Nanobody changes at a methyltransferase interface

A valine on a strand of the target, a methyltransferase, sits where the starting nanobody's CDR1 and CDR3 loops converge. All structures here are predicted, and all shifts in binding are a computational model's assessment of them, not measurements.

Target (possibly one domain of the protein): MEEHNFKKGDFVQFSYRHDHATKLVGSIINILTNTIVVDISNSEDLSHIEPRQVVRINNCKKVTMA

Starting nanobody: QVQLQESGGGLVQPGGSLRLSCAASGFIFINLRDSWVRQAPGEGREWVSSISVSTGRTYYADSVKGRFTIARDNVKNTLYLLMDSLKSDDTAVYYCAKEYRVSRSSPVFLYWGQGTQVTVSS

Predicted complex (target, then binder):
């Protein structure tokens, strides 16, 4: 089993609605056992998308600078 | 990996025009804005313009309003900046970036291109 090193304030990316080409990016607000709570809210009009996303740790990838 | 590559910079006379492009590889991030940020010699980075990927709404710094137009081609995953009525003060390296914001905080730029030089001189 691989360990992961996620911390509050880290940025992560994850798929939106099983669409591999479309992703959300957010900042970790809380780390649970197998899931993280991610804040994807910004000043954009995303009223149909919940600003707090609960995502499985195995489905997230840490944002890295290119 | 997400990579951003700017192009279209060059030398132009005052009053001239340029179109910058930023090709993005990989994913579309629907909750981010695409942004142009510039850096003049010896100065800090200055936000120029942004476009919301999800809504298409555009935002401009006061210094460029009416002269610059930001646009995005979702099919090509490409960001554009059409620059008209260029002035010497517009001389800078222009970067494209992906902008994350929460409603009550300053923006964070998560991904950056390498930049393209724009020089306005007679």
């Amino acid at each position: 089993m691989e360990e992961h090193n996620f911390k509050k304030g880290d940025f992560v990316q994850f798929s939106y609605r099983h669409d591999h080409a479309t992703k959300l990016v957010g900042s970790i607000i809380n780390i649970l056992t197998n899931t993280i709570v991610v804040d994807i809210s910004n000043s954009e009009d995303l009223s149909h998308i919940e600003p707090r996303q609960v995502v499985r740790i195995n489905n997230c990838k840490k944002v890295t600078m290119a | 990996q997400v990579q951003l590559q700017e192009s279209g910079g060059g030398l132009v006379q005052p009053g001239g025009s340029l179109r910058l492009s930023c090709a993005a590889s990989g994913f579309i991030f629907i909750n981010l804005r695409d942004s142009w940020v510039r850096q003049a010699p010896g100065e800090g980075r200055e936000w120029v313009s942004s476009i919301s990927v999800s809504t298409g709404r555009t935002y401009y710094a006061d210094s460029v309003k009416g002269r610059f137009t930001i646009a995005r081609d979702n099919v090509k995953n490409t960001l554009y900046l059409l620059m008209d009525s260029l002035k010497s003060d517009d001389t800078a390296v222009y970067y494209c970036a992906k902008e994350y914001r929460v409603s009550r905080s300053s923006p964070v730029f998560l991904y950056w291109g390498q930049g393209t030089q724009v020089t306005v001189s007679s």

Numbering is sequential along each chain and follows no antibody scheme. In CDR1, binder Ile28 and Ile30 pair their backbones with target Lys23, while binder Phe29 and Leu32 cover that valine, Val25. CDR3 rests against target Phe11 and Val63. Every change is to the binder, and each candidate is compared with the parent sequence, the best design so far.

Asn31Glu + Tyr100Pro is far inferior by the score. In the parent, CDR1's Asn31 hydrogen-bonds to the target backbone at Val25 and Ile40, and CDR3's Tyr100 lies against target Phe11 and bonds to the Asp39 backbone. The candidate cannot be placed reliably, so the cause is an inference: glutamate lacks the amide's hydrogen-bond donor, and proline removes the aromatic ring while constraining the loop.

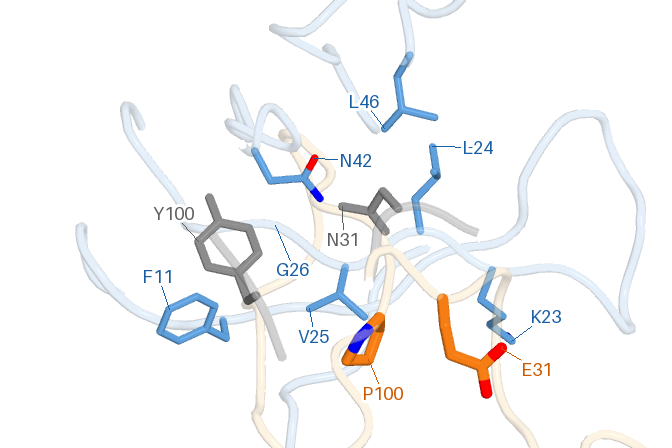
Asn31Glu + Tyr100Pro is laid onto the parent's pose, with old side chains gray, new ones orange, and target residues including Phe11, Val25 and Leu46 blue. Throughout, dashed lines are the polar contacts of just the one model drawn; the text counts only contacts that most of the models share.

Phe27Tyr + Arg33Tyr + Ser54Tyr outperforms in silico and becomes the parent sequence. Position 27 keeps its contacts with target His20, Ala21 and Lys23. Position 33 trades a salt bridge to target Glu44 for hydrogen bonds to Ser43 and Glu44, and binder Thr55 also gains Glu44. In CDR2, where serine only grazes the target, Tyr54 reaches target Leu46 and Ile49. Covering these nonpolar residues plausibly helps, though no change is isolated.

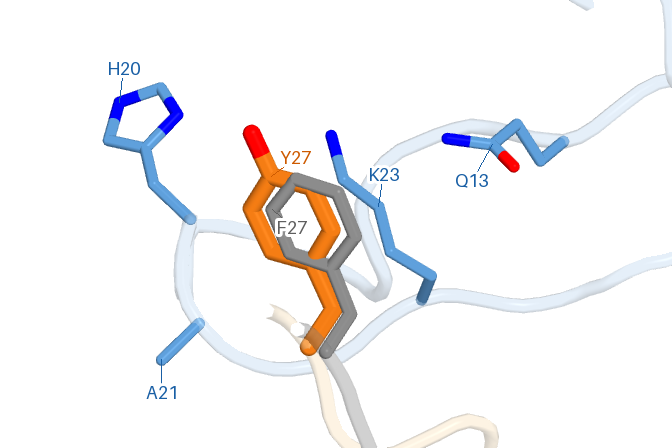
Phe27Tyr is shown beside target Gln13, His20, Ala21 and Lys23.

With Asn31Ser + Tyr54Trp + Tyr100Leu, predicted affinity is much lower, and no dependable binding mode emerges. Serine may be too short to make Asn31's bonds to the target backbone, leucine lacks Tyr100's hydroxyl, and tryptophan may crowd target Leu46 and Ile49.

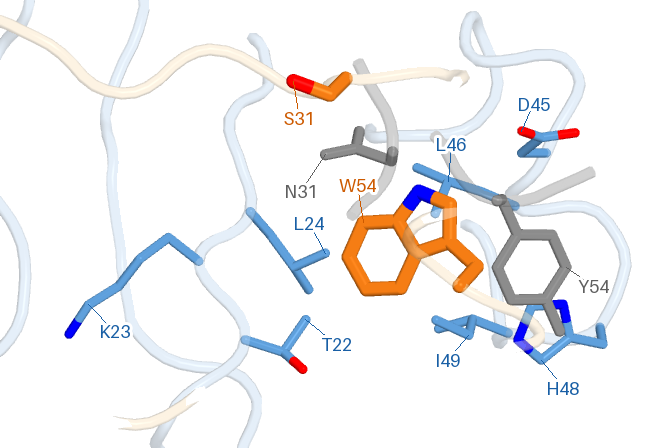
Tyr54Trp + Asn31Ser appears with target Leu24, Leu46, His48 and Ile49.

Asn31Ile + Arg57Tyr is predicted to bind far more weakly, and its position on the target is uncertain. Arg57 in CDR2 only brushes target Glu44, so the likelier cause is the branched, nonpolar side chain replacing Asn31's hydrogen-bonded amide.

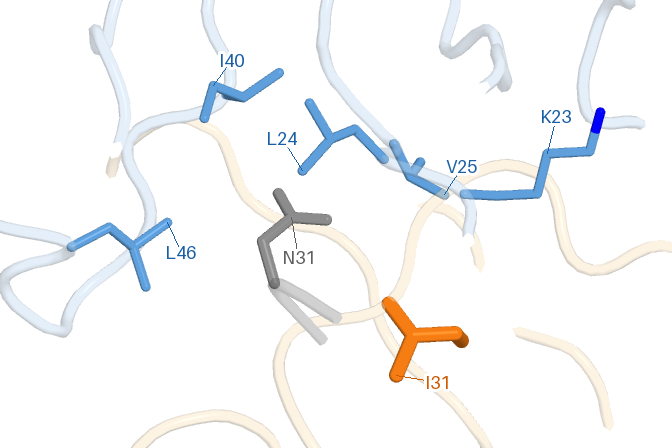
Asn31Ile is laid onto the parent's pose among target Leu24, Val25, Ile40 and Leu46.

Ile28Thr + Tyr33Arg + Tyr54Leu underperforms in silico. Thr28 keeps the backbone bonds to target Ala21 and Lys23, and Leu54 still meets target Leu46 and Ile49. Arg33 restores the salt bridge but gives up the bond to target Ser43. Binder Thr55 also loses target Glu44, and binder Asn31 loses target Leu46, suggesting a looser fit along this target loop.

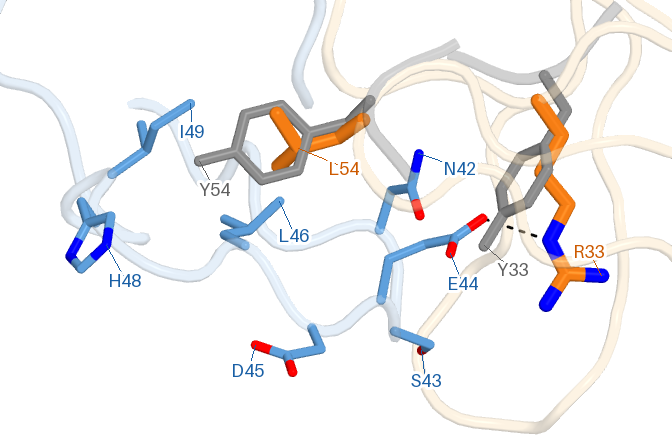
Tyr54Leu + Tyr33Arg is drawn with target Ser43, Glu44, Leu46 and Ile49.

By the score, Tyr33Thr + Tyr100Glu is greatly inferior. There is no trustworthy complex to inspect, but threonine probably falls short of target Ser43 and Glu44. Glutamate would bring a charge beside nonpolar target Phe11 and near acidic Asp39.

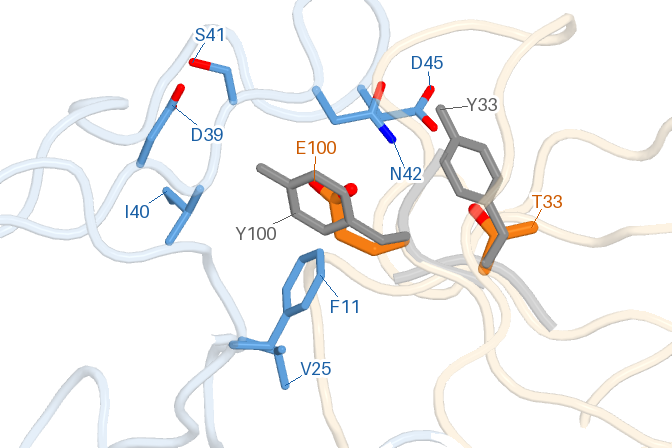
Tyr100Glu + Tyr33Thr is shown with target Phe11, Val25, Asp39 and Asp45.

Predicted affinity is lower for Tyr27Phe + Tyr54Ser, which restores two starting residues. Phe27 loses target His20, and Ser54 gives up the packing against target Leu46 and Ile49. Since Tyr33 stays, at least one of the other two tyrosines appears to contribute to the earlier gain.

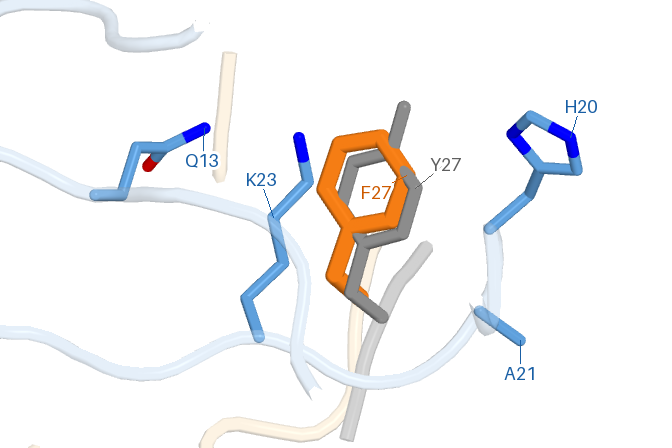
Tyr27Phe appears beside target His20, Ala21 and Lys23.

Tyr54His + Val102Ile is predicted to bind more weakly. His54 keeps target Leu46 and bonds to the Asp45 backbone, but no longer reaches Ile49. Position 102 in CDR3 goes from skimming target Ser43 to no lasting contact. Some new contacts form nearby, yet binder Asn31 loses its bond to target Ile40 and binder Thr55 its bond to target Glu44, and these losses may outweigh the gains.

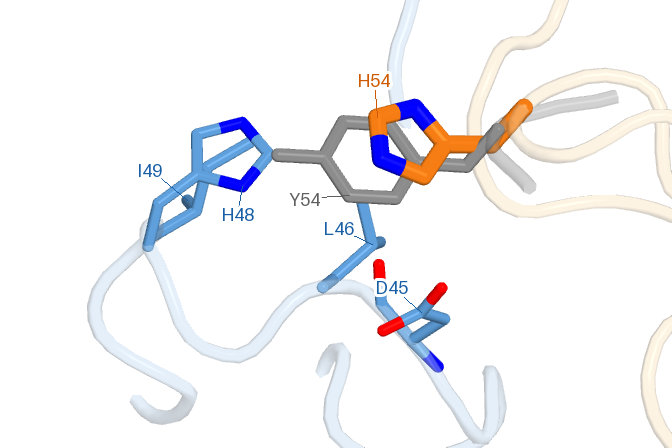
Tyr54His is drawn against target Asp45, Leu46, His48 and Ile49.

Phe29Gly + Leu110Pro underperforms heavily in silico and finds no reliable placement. In the parent, Phe29 lies across target Gln13, Lys23 and Val25, while CDR3's Leu110 covers target Phe11, Val25, Val63 and Met65. Glycine and proline probably strip away much of this packing and may distort both loops.

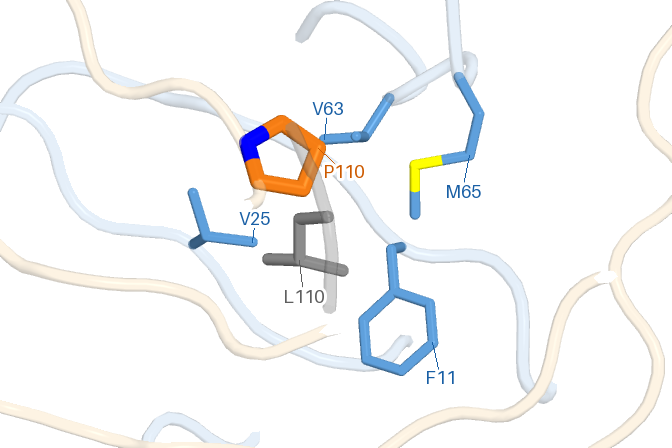
Leu110Pro is shown with target Phe11, Val25, Val63 and Met65.

Asn31Leu + Thr55Ser is inferior by the score. Leu31 nestles among target Leu24, Ile40, Leu46 and Ile49, but its side chain cannot bond to the target backbone. The packing may partly compensate for the missing amide. Ser55 keeps the hydrogen bond to target Glu44 without threonine's packing, and binder Tyr54 loses target Ile49.

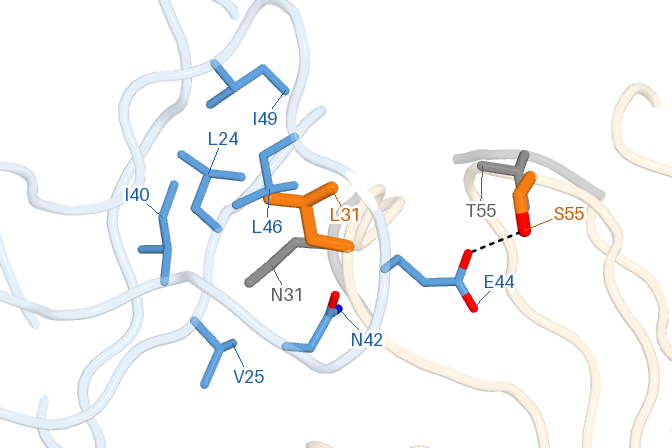
Asn31Leu + Thr55Ser appears among target Leu24, Ile40, Glu44, Leu46 and Ile49.

For Phe29Asp + Phe109Ser, predicted affinity is far lower, and the modelled arrangement is unreliable. Phe109 in CDR3 has only a glancing contact with target Met65, so suspicion falls on position 29. A carboxylate there would be a poor cover for target Val25, even with Lys23 nearby.

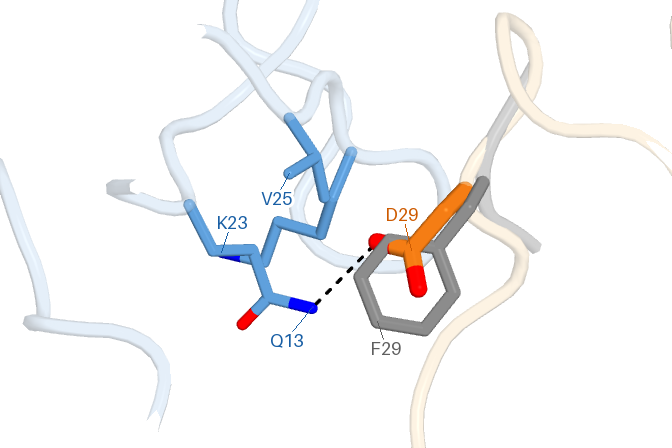
Phe29Asp is drawn with target Gln13, Lys23 and Val25.

Leu32Phe + Val108Met is predicted to bind more tightly, and both changes enter the parent sequence. Phe32 in CDR1 keeps target Val25, Met108 in CDR3 keeps target Phe11, and both now reach target Met65. The larger side chains seem to fill out this hydrophobic patch, though their shares cannot be separated. Binder Tyr33 and Ser52 also gain target Asp45 as contacts with Glu44 recede.

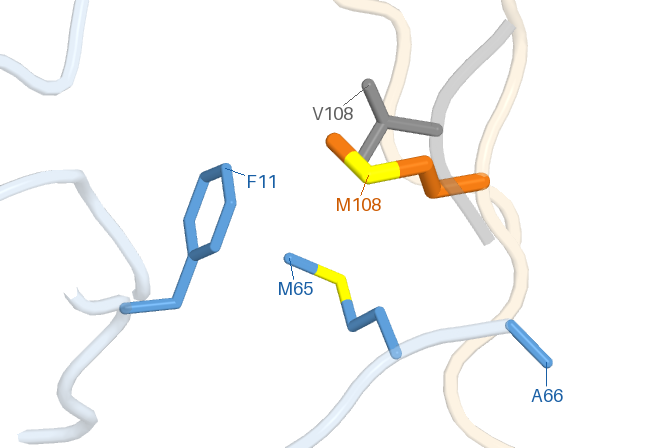
Val108Met is shown beside target Phe11, Met65 and Ala66.

Tyr100Met + Arg101Gln underperforms in silico. Tyr100 by now contacts target Phe11, Val25, Asn42 and Met65; methionine keeps Phe11 and Met65 and makes a backbone bond to Asn42, but loses Val25. Its CDR3 neighbour Gln101 loses the bond that Arg101's backbone makes to target Asn42. Either loss could matter.

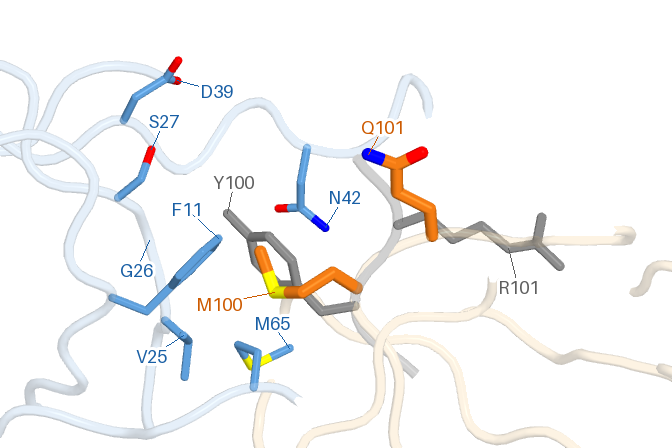
Tyr100Met + Arg101Gln appears with target Phe11, Val25, Asn42 and Met65.

Tyr27Asn + Thr55Asn is about level by the score, so the parent sequence stands. Asn27 keeps target Lys23 but loses Ala21. Asn55 adds hydrogen bonds to target Asp45, against which threonine only packs, and binder Tyr54 gains target Ser47. A loss and a gain may cancel, or both changes may be nearly neutral.

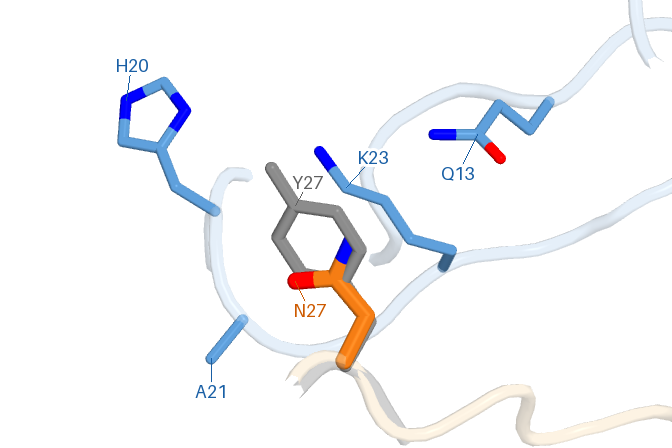
Tyr27Asn is drawn near target His20, Ala21 and Lys23.

With Ile28Thr + Tyr100Met, predicted affinity is higher, and this candidate becomes the parent sequence. Thr28 makes the same backbone bonds as isoleucine, so the contacts do not explain any effect it has. Met100, now with Arg101 retained, touches target Phe11, Val25, Ile40 and Met65, suggesting that its flexible chain suits the patch. Each change also occurs in an inferior candidate, so the accompanying changes matter and neither earns sole credit.

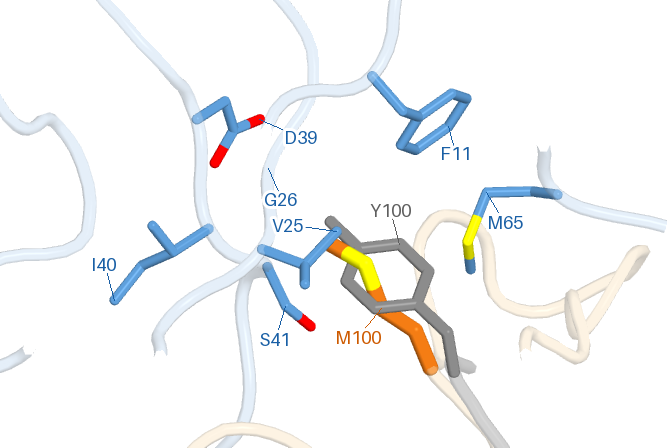
Tyr100Met is shown among target Phe11, Val25, Ile40 and Met65.

Tyr27Phe + Leu110Gly is predicted to bind much more weakly. Phe27 loses target His20 and Ala21, and Gly110 abandons target Val63 and Met65. Binder Thr28 also loses its backbone pairing, and binder Ile30 leaves target Tyr16. The earlier candidate with Tyr27Phe suffers less, which points tentatively to the missing leucine.

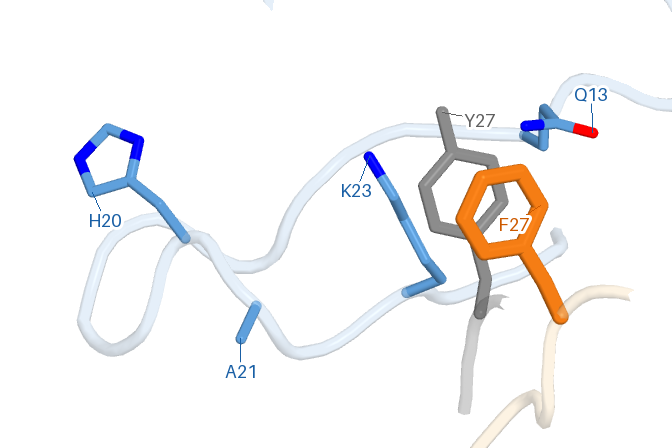
Tyr27Phe appears with target Gln13, His20, Ala21 and Lys23.

Thr28Asp + Met100Leu is far inferior by the score. Asp28 loses the backbone bonds to target Ala21 and Lys23, and neighbouring CDR1 contacts with target Ala21 and Tyr16 disappear. Leu100 holds target Phe11 and Val25 but misses Ile40 and Met65. Aspartate's low preference for extended strands and leucine's shorter reach may both contribute.

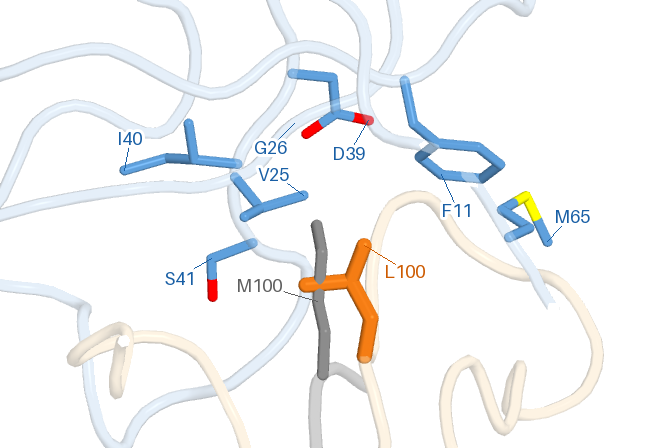
Met100Leu is drawn with target Phe11, Val25, Ile40 and Met65.

The best design overall carries Phe27Tyr + Ile28Thr + Leu32Phe + Arg33Tyr + Ser54Tyr + Tyr100Met + Val108Met. It is far superior to the start by the score, although its interface is predicted with only moderate confidence.

Final nanobody: QVQLQESGGGLVQPGGSLRLSCAASGYTFINFYDSWVRQAPGEGREWVSSISVYTGRTYYADSVKGRFTIARDNVKNTLYLLMDSLKSDDTAVYYCAKEMRVSRSSPMFLYWGQGTQVTVSS

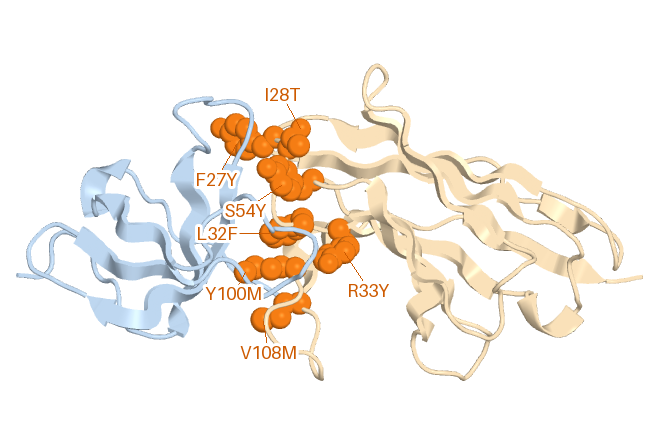
The whole final complex shows the target in pale blue and the binder in pale orange, with side chains that differ from the start as orange spheres.

Against this target, the predictions favor a CDR1 that bonds to the target's backbone. Binder positions 28 (threonine or isoleucine) and 30 pair along target Ala21 to Lys23, Phe29 covers target Lys23 and Val25, and Asn31 offers its amide to target Val25 and Ile40. They also favor sizeable nonpolar side chains over target Phe11, Val25, Val63 and Met65, supplied by binder Phe32, Met100, Met108 and Leu110, with Arg101 kept alongside. Along the target loop from Ser43 to Ile49, they favor binder Tyr33 for hydrogen bonding, Tyr54 for covering target Leu46 and Ile49, and threonine or asparagine at binder position 55 facing target Asp45.

Because the changes come in groups, the cautions are inferences. The predictions argue against replacing binder Asn31, putting acidic residues at 28, 29 or 100, trading away Tyr54, and placing glycine or proline where positions 29, 100 and 110 cover the target's nonpolar surface.